User: The target is a bacterial CsbD-like domain-containing protein.

Target sequence: MNKDIFQGKWKQLKGEIKQRWADLTDDDIMGIEGKSDKLAGILQEKYGYSREQAEEEVDQFLDLYADESKEKR

Starting antibody Fv: VH: QITLKESGPTLVKPTQTLTLTCTFSGFSLSFSRVGVSWIRQPPGKALEWLALILSNGKTYNNPSLKSRLTVTKDTSKNQVVLTMTNMDPVDTATYYCARLTGHYSFDYWGQGTLVTVSS VL: DIQMTQSPSSLSTSVGDRVTITCRASQGVHYPLAWYQQKPGKAPKLLIYEASTLQSGVASRFSGSGSGTDFTFTISSLQPEDVATYFCQQYLLLPRTFGQGTKLEIK

Predicted complex (target, then binder):
């Protein structure tokens, strides 16, 4: 899991997180505070993931937004 | 028009390595929010998800296949390649490639290619 | 792994009838659930994602509902071109898994 990328992109990622996990409330989203481990924790609470499952899904989510794909114009 | 097409051998002997190529058009793996996945369907059975490659080159494999799978991409050719080692008759299936969207579903699929594994 | 169980496995009904297909997950999936249509000899086609959101270009007679473990796919008025096999798929967690499918025929 790439925690530094998550924090650096936090404003952009809020909308995408809500789209991916539609049961998260605005308060849940605010509580993440740009930290991927807090997202994983909230996913465990709201979606019933194990910790490993939550971390795997957050990794895939972040990898979908990897910086390499932004460089093509 | 987004299209995907699978190509490769249709007959493979047990223990051999299968190599399939997905050639696609209408989108690129150079940009964010897409991926290409491999999915197979044995005759008369449910679809089984095999692997995914994202535009950043990261891959995710179905753990039930225990490292038998390698997925690579060639972004300049709009191709994704699946390699599956140690083929067995139980691996006989129609193999599809499909595009993963930002909605995490598979919106476009190839027509599939039947791969038969027999002596 | 999340197992997806569809019912019925096959269904024969008349043009104009309402068709209902169900999908059950072995554990809660919430909304990450898709429905696909596959006609004989053709690639699967995405109809619905997020349990109830209709994919662009898909006819409005198709719909989906449900959350958690129990999901329903509905064709409000069956048309001749709807003869196909229909699959559900969960994408809450890896590996992504599919239902066995429901083969729909016209009497």

Advisor: All structures and outcomes here come from predictions, and real binding may differ.

User: With each chain numbered sequentially, what does heavy Ser30→Gly + heavy Arg33→Lys do?

Advisor: The pair is predicted to be tolerated, leaving the parent sequence unchanged. Heavy position 30 has no stable target contact either way. Heavy Arg33 lies against target Tyr65 and shares a backbone hydrogen bond with target Leu64, whereas lysine simply rests against Leu64. New light-chain contacts may compensate.

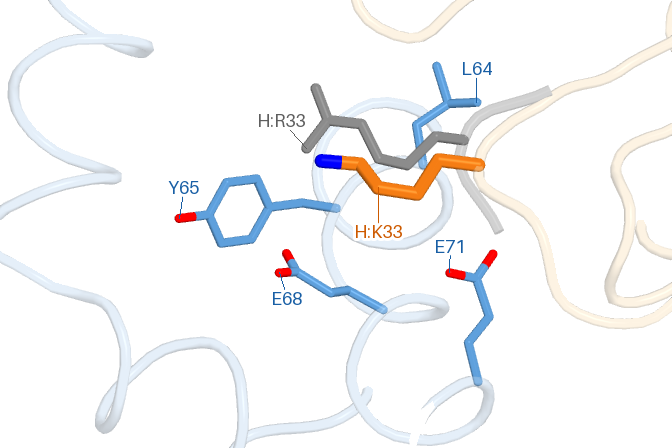
Heavy Arg33→Lys near target Leu64 and Tyr65, with the old side chain gray, the new one orange and target residues blue. Dashes in these pictures mark polar contacts in a single prediction; the discussion ignores those that don't recur across predictions.

User: What about heavy Tyr104→Leu + light Pro32→Tyr + light Leu94→Glu?

Advisor: This ranks far lower. In the parent sequence, heavy Tyr104 nestles against target Arg20, Phe61 and Leu64, light Pro32 grazes target Arg20, and light Leu94 meets target Glu56 and Glu57. Those glutamates might repel another, but the variant cannot be placed reliably, so the cause is uncertain.

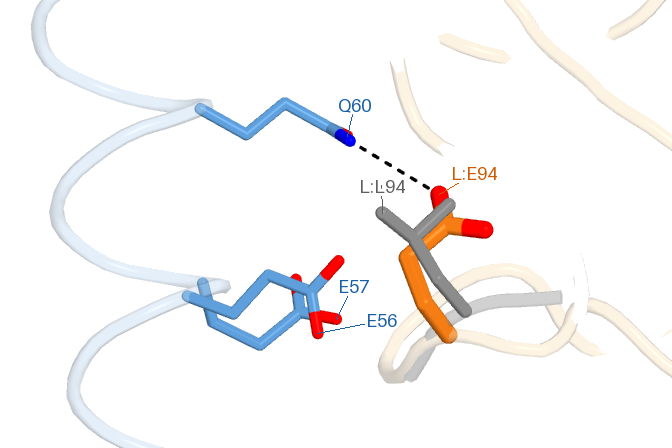
Light Leu94→Glu beside target Glu56, Glu57 and Gln60.

User: And heavy Phe31→Thr?

Advisor: The ranking hardly moves, and the parent sequence stays. Neither side chain engages the target steadily, which probably explains it.

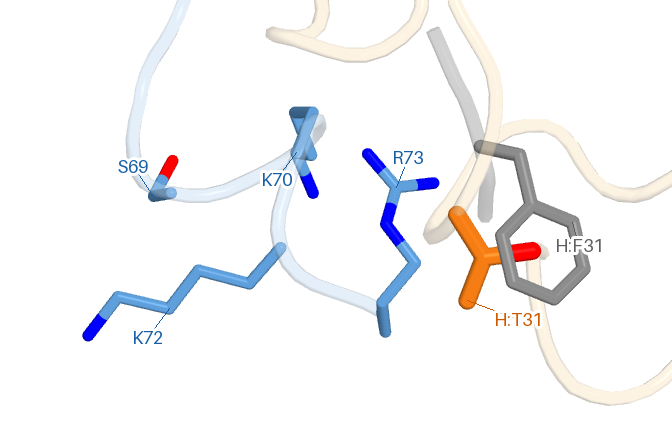
Heavy Phe31→Thr with target Ser69, Lys70, Lys72 and Arg73.

User: How does heavy Arg33→Gly + heavy Lys58→Arg + heavy Gly102→Lys fare?

Advisor: It ranks higher and becomes the parent sequence. Where heavy Gly102 has no lasting contact, lysine adds packing and a backbone hydrogen bond with target Tyr65, plus a salt bridge to target Glu68. Heavy Arg58 keeps the salt bridge to target Asp63 and also reaches Asp59, while heavy Gly33 only brushes the target. The new lysine is a plausible contributor, but no mutation is isolated.

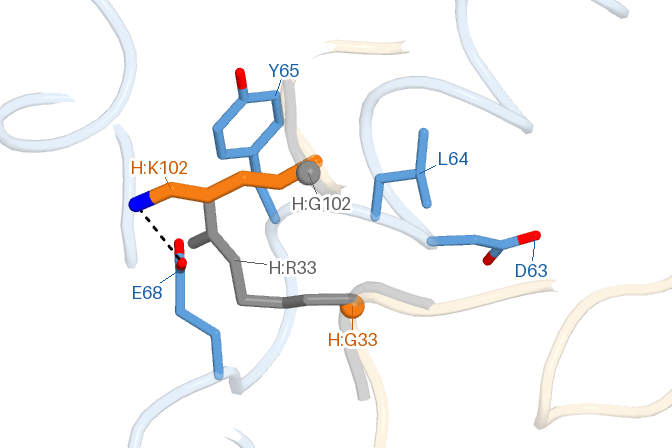
Heavy Arg33→Gly + heavy Gly102→Lys with target Asp63, Leu64, Tyr65 and Glu68.

User: What happens with heavy Gly33→Lys + heavy Tyr104→Arg?

Advisor: The combination is predicted to be damaging. Heavy Lys33 reaches target Glu68, but heavy Arg104 loses tyrosine's hydrogen bond to the target Phe61 backbone and brings positive charge close to target Arg20. Repulsion there may contribute.

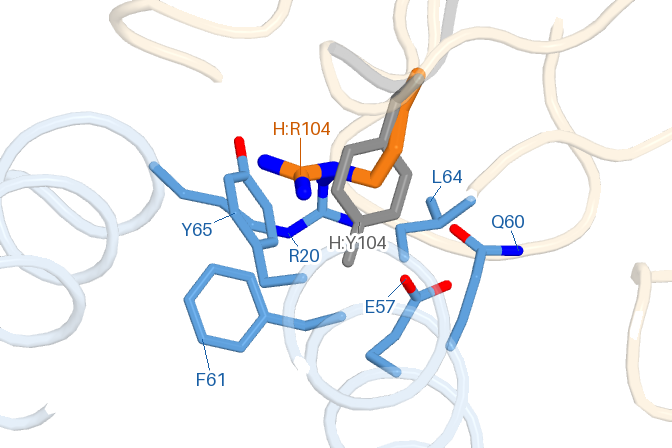
Heavy Tyr104→Arg among target Arg20, Gln60, Phe61 and Leu64.

User: What about heavy Lys102→Tyr + heavy Tyr108→Trp + light Leu92→Tyr?

Advisor: This trial ranks much lower. It removes the charge pairing heavy Lys102 with target Glu68 and enlarges light Leu92, which fits against target Tyr47. Heavy Tyr108 has no regular contact to lose. Lost charge or crowding could matter, but there is no dependable model of the new complex.

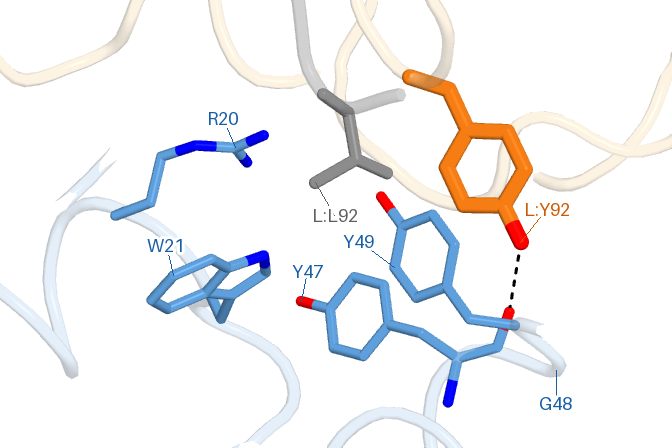
Light Leu92→Tyr near target Arg20, Trp21, Tyr47 and Tyr49.

User: And heavy Arg58→Asp + heavy Lys102→Phe + heavy Tyr104→Val?

Advisor: Together they are predicted to be severely damaging. Heavy Arg58 and Lys102 give up the charges that pair with target Asp63 and Glu68, and valine offers less packing surface than heavy Tyr104. Aspartate may also repel target Asp63, though the variant's placement is too uncertain to tell.

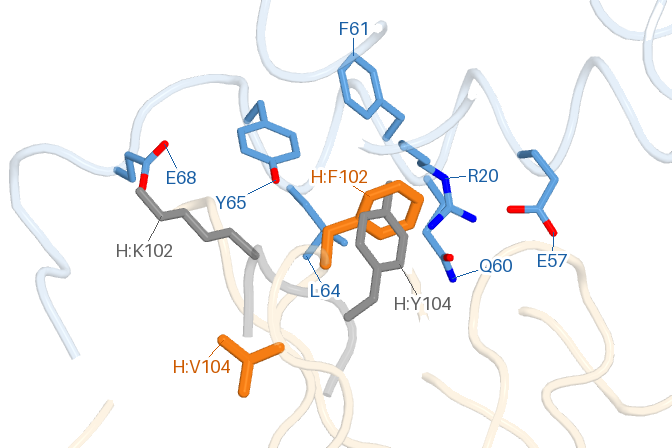
Heavy Lys102→Phe + heavy Tyr104→Val overlaid on the parent complex, near target Arg20, Phe61, Leu64 and Glu68.

User: What does heavy Asn56→His + heavy Tyr60→Asn do?

Advisor: It ranks about level and is not carried forward. Heavy His56 touches target Asp63 without asparagine's hydrogen bond, and heavy Asn60 keeps target Glu56 but loses Gln60. Target Asp63 also trades its salt bridge with heavy Arg58 for hydrogen bonds with heavy Gly33 and Ser55, perhaps balancing the losses.

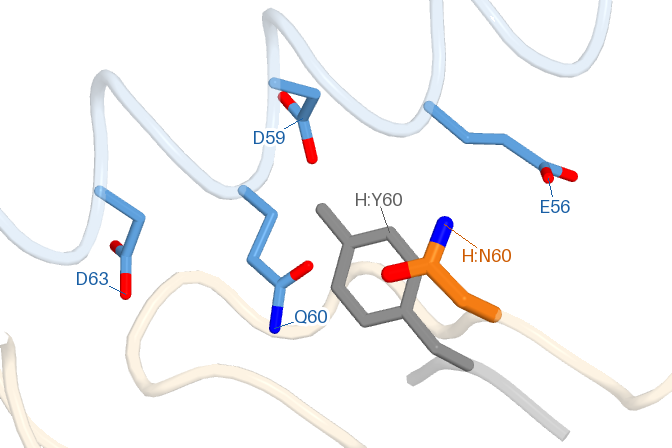
Heavy Tyr60→Asn beside target Glu56, Asp59, Gln60 and Asp63.

User: How about heavy Phe31→Trp + heavy Leu100→Asn + light Glu50→Ala?

Advisor: That ranks lower than the parent sequence. Heavy position 31 shifts from target Lys70 to Glu71, heavy Asn100 loses leucine's contact with target Leu64, and light Ala50 cannot keep glutamate's hydrogen bond to target Gln19. Any of these could contribute.

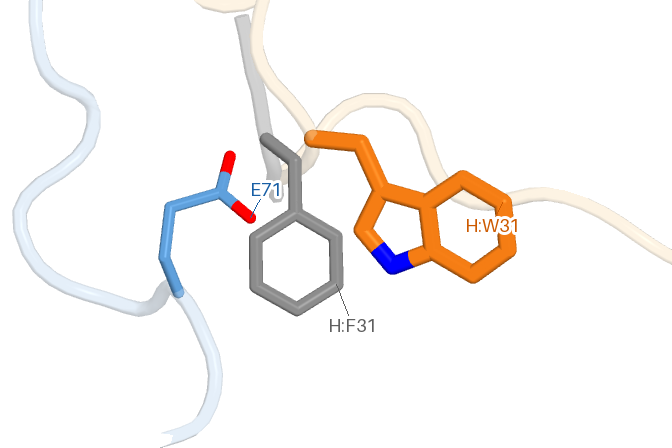
Heavy Phe31→Trp with target Glu71.

User: And heavy Ser28→His?

Advisor: The mutation is predicted to be tolerated, but is not kept. Neither residue makes a persistent target contact, so the interface probably has little at stake.

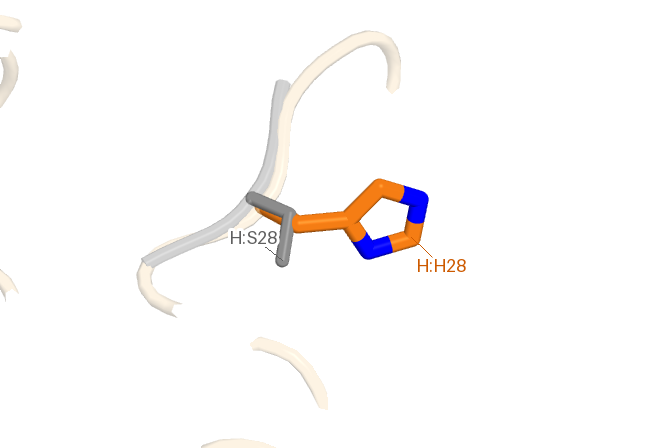
Heavy Ser28→His, with no target residue near enough to draw.

User: What about heavy Leu100→Ile?

Advisor: The rank is essentially unchanged, and leucine stays. Isoleucine loses touch with target Leu64, but heavy Leu54 now meets that residue, possibly replacing the hydrophobic contact.

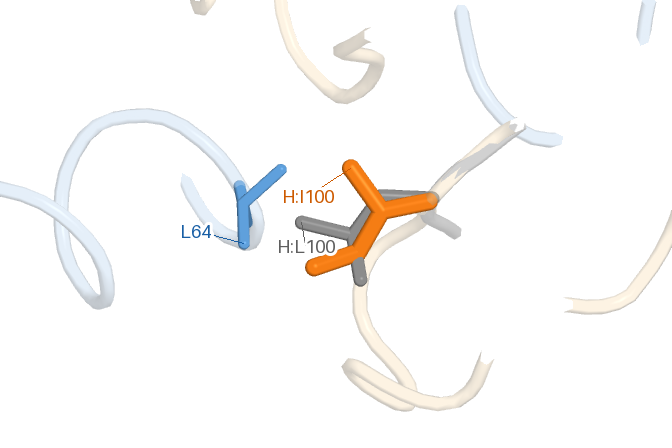
Heavy Leu100→Ile near target Leu64.

User: How does heavy Arg58→Lys + light Tyr91→Gly fare?

Advisor: Predicted to be advantageous, both mutations enter the parent sequence. The salt bridge at heavy position 58 moves from target Asp63 to Asp59. Light Gly91 retains the hydrogen bond to target Arg20, which uses the backbone and needs no ring. The contacts do not clearly explain the gain.

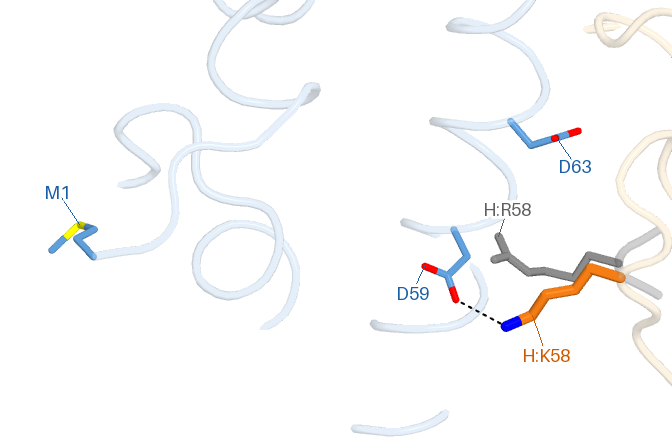
Heavy Arg58→Lys with target Met1, Asp59 and Asp63.

User: What happens with heavy Tyr104→Phe?

Advisor: It ranks higher and is carried forward. The ring keeps its contacts with target Arg20, Gln60 and Leu64 and adds packing against Phe61. Tyrosine's hydroxyl makes no hydrogen bond to the target in the preceding parent sequence, so shedding it may suit this largely hydrophobic patch. Elsewhere, heavy Gly33 gains a backbone hydrogen bond with target Leu64, and heavy Lys58 returns to target Asp63.

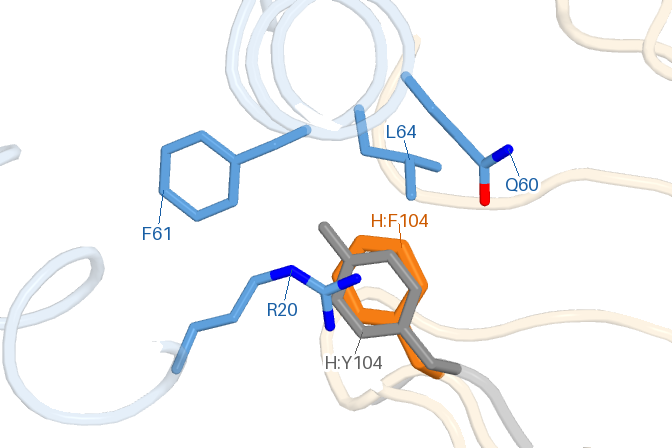
Heavy Tyr104→Phe among target Arg20, Gln60, Phe61 and Leu64.

User: And heavy Phe104→Tyr + light Arg96→Trp?

Advisor: This pair ranks lower. Restoring tyrosine undoes the previous gain, which probably accounts for some of the drop. Light Arg96 forms a salt bridge with target Glu57 and a hydrogen bond with Gln60, whereas tryptophan only skims Gln60. That loss may outweigh removing a positive charge near target Arg20.

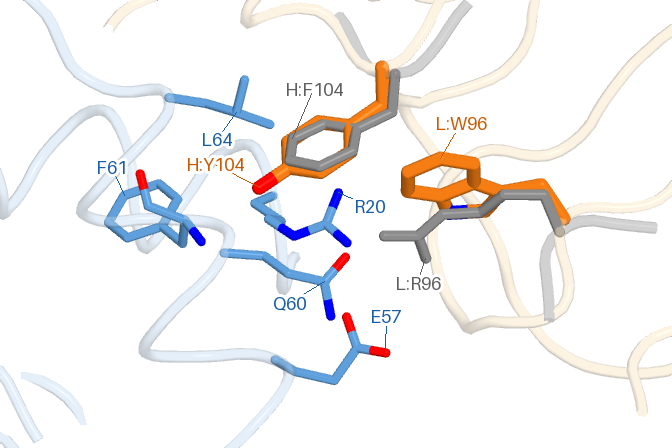
Heavy Phe104→Tyr + light Arg96→Trp with target Arg20, Glu57, Gln60, Phe61 and Leu64.

User: What does heavy Gly33→Ile + heavy Val34→Ser + heavy Tyr60→Asp do?

Advisor: It is predicted to be highly damaging. Heavy Ile33 loses the backbone hydrogen bond to target Leu64, while heavy position 34 stays marginal. Heavy Tyr60 lies along target Glu56 and Gln60 and hydrogen-bonds to Asp63. Aspartate forfeits those contacts and puts negative charge beside target Glu56, a likely source of repulsion.

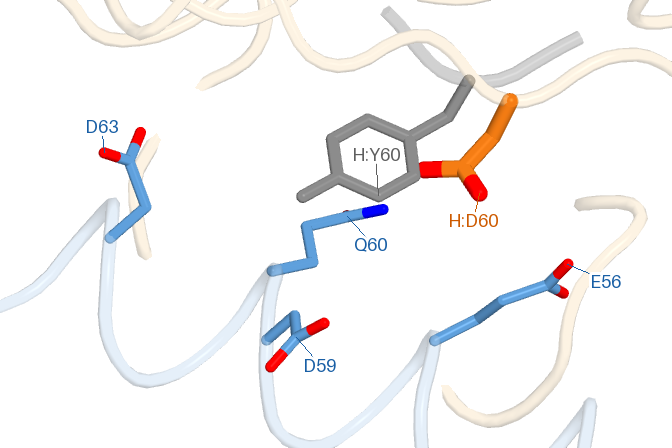
Heavy Tyr60→Asp beside target Glu56, Asp59, Gln60 and Asp63.

User: How about heavy Phe31→Met + heavy Phe104→Trp + light Gly91→Arg?

Advisor: The variant ranks far lower. Heavy position 31 still lacks a stable contact, heavy Trp104 meets the same target residues as phenylalanine, and light Arg91 keeps the backbone bond to target Arg20. Hydrogen bonds to target Gln19 and Asp67 disappear elsewhere. Extra bulk or charge near target Arg20 may be responsible, but the contacts leave so large a drop mostly unexplained.

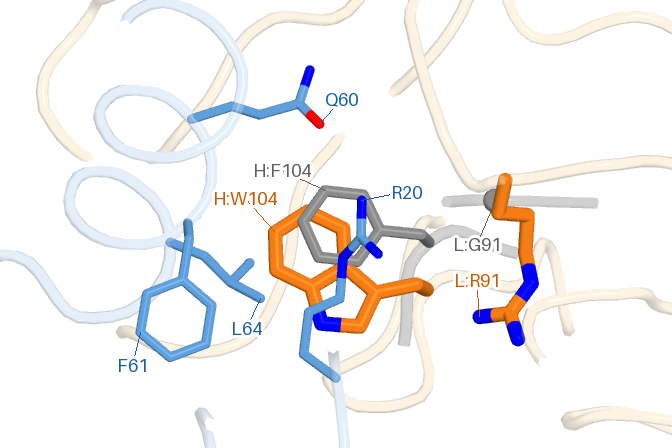
Heavy Phe104→Trp + light Gly91→Arg with target Arg20, Gln60, Phe61 and Leu64.

User: Which design ranks highest overall?

Advisor: The one carrying heavy Arg33→Gly + heavy Gly102→Lys + heavy Tyr104→Phe + light Tyr91→Gly. It ranks far higher than the start, and its interface is predicted with moderate confidence.

Its sequence: VH: QITLKESGPTLVKPTQTLTLTCTFSGFSLSFSGVGVSWIRQPPGKALEWLALILSNGKTYNNPSLKSRLTVTKDTSKNQVVLTMTNMDPVDTATYYCARLTKHFSFDYWGQGTLVTVSS VL: DIQMTQSPSSLSTSVGDRVTITCRASQGVHYPLAWYQQKPGKAPKLLIYEASTLQSGVASRFSGSGSGTDFTFTISSLQPEDVATYFCQQGLLLPRTFGQGTKLEIK

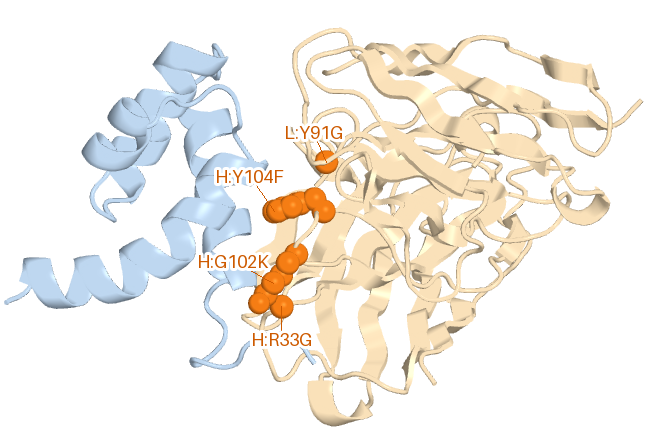
The whole final complex, with the target pale blue, the binder pale orange and side chains that differ from the start as orange spheres.

User: What does this target want from a binder?

Advisor: The predictions favor phenylalanine at heavy position 104, against target Arg20, Gln60, Phe61 and Leu64. This is the only gain traced to a single mutation. Leucine, valine, arginine and tryptophan appear there only in lower-ranking combinations.

Along the target's acidic helix, they favor a positive side chain at heavy position 58 for target Asp59 or Asp63, and light Arg96 for target Glu57. Heavy Tyr60 also lines this helix, though asparagine is tolerated in one pairing. Heavy Lys102 against target Tyr65, heavy Gly33 and light Gly91 all belong to advantageous combinations. Light Gly91, Leu92 and Leu94 supply backbone hydrogen bonds to target Arg20 or Glu57, with the leucines adding packing, while heavy positions 28, 30 and 31 seem to matter little.

Although the evidence comes from combined mutations, the predictions favor keeping acidic side chains away from heavy positions 58 and 60 and light position 94, and avoiding extra bulk or positive charge around target Arg20.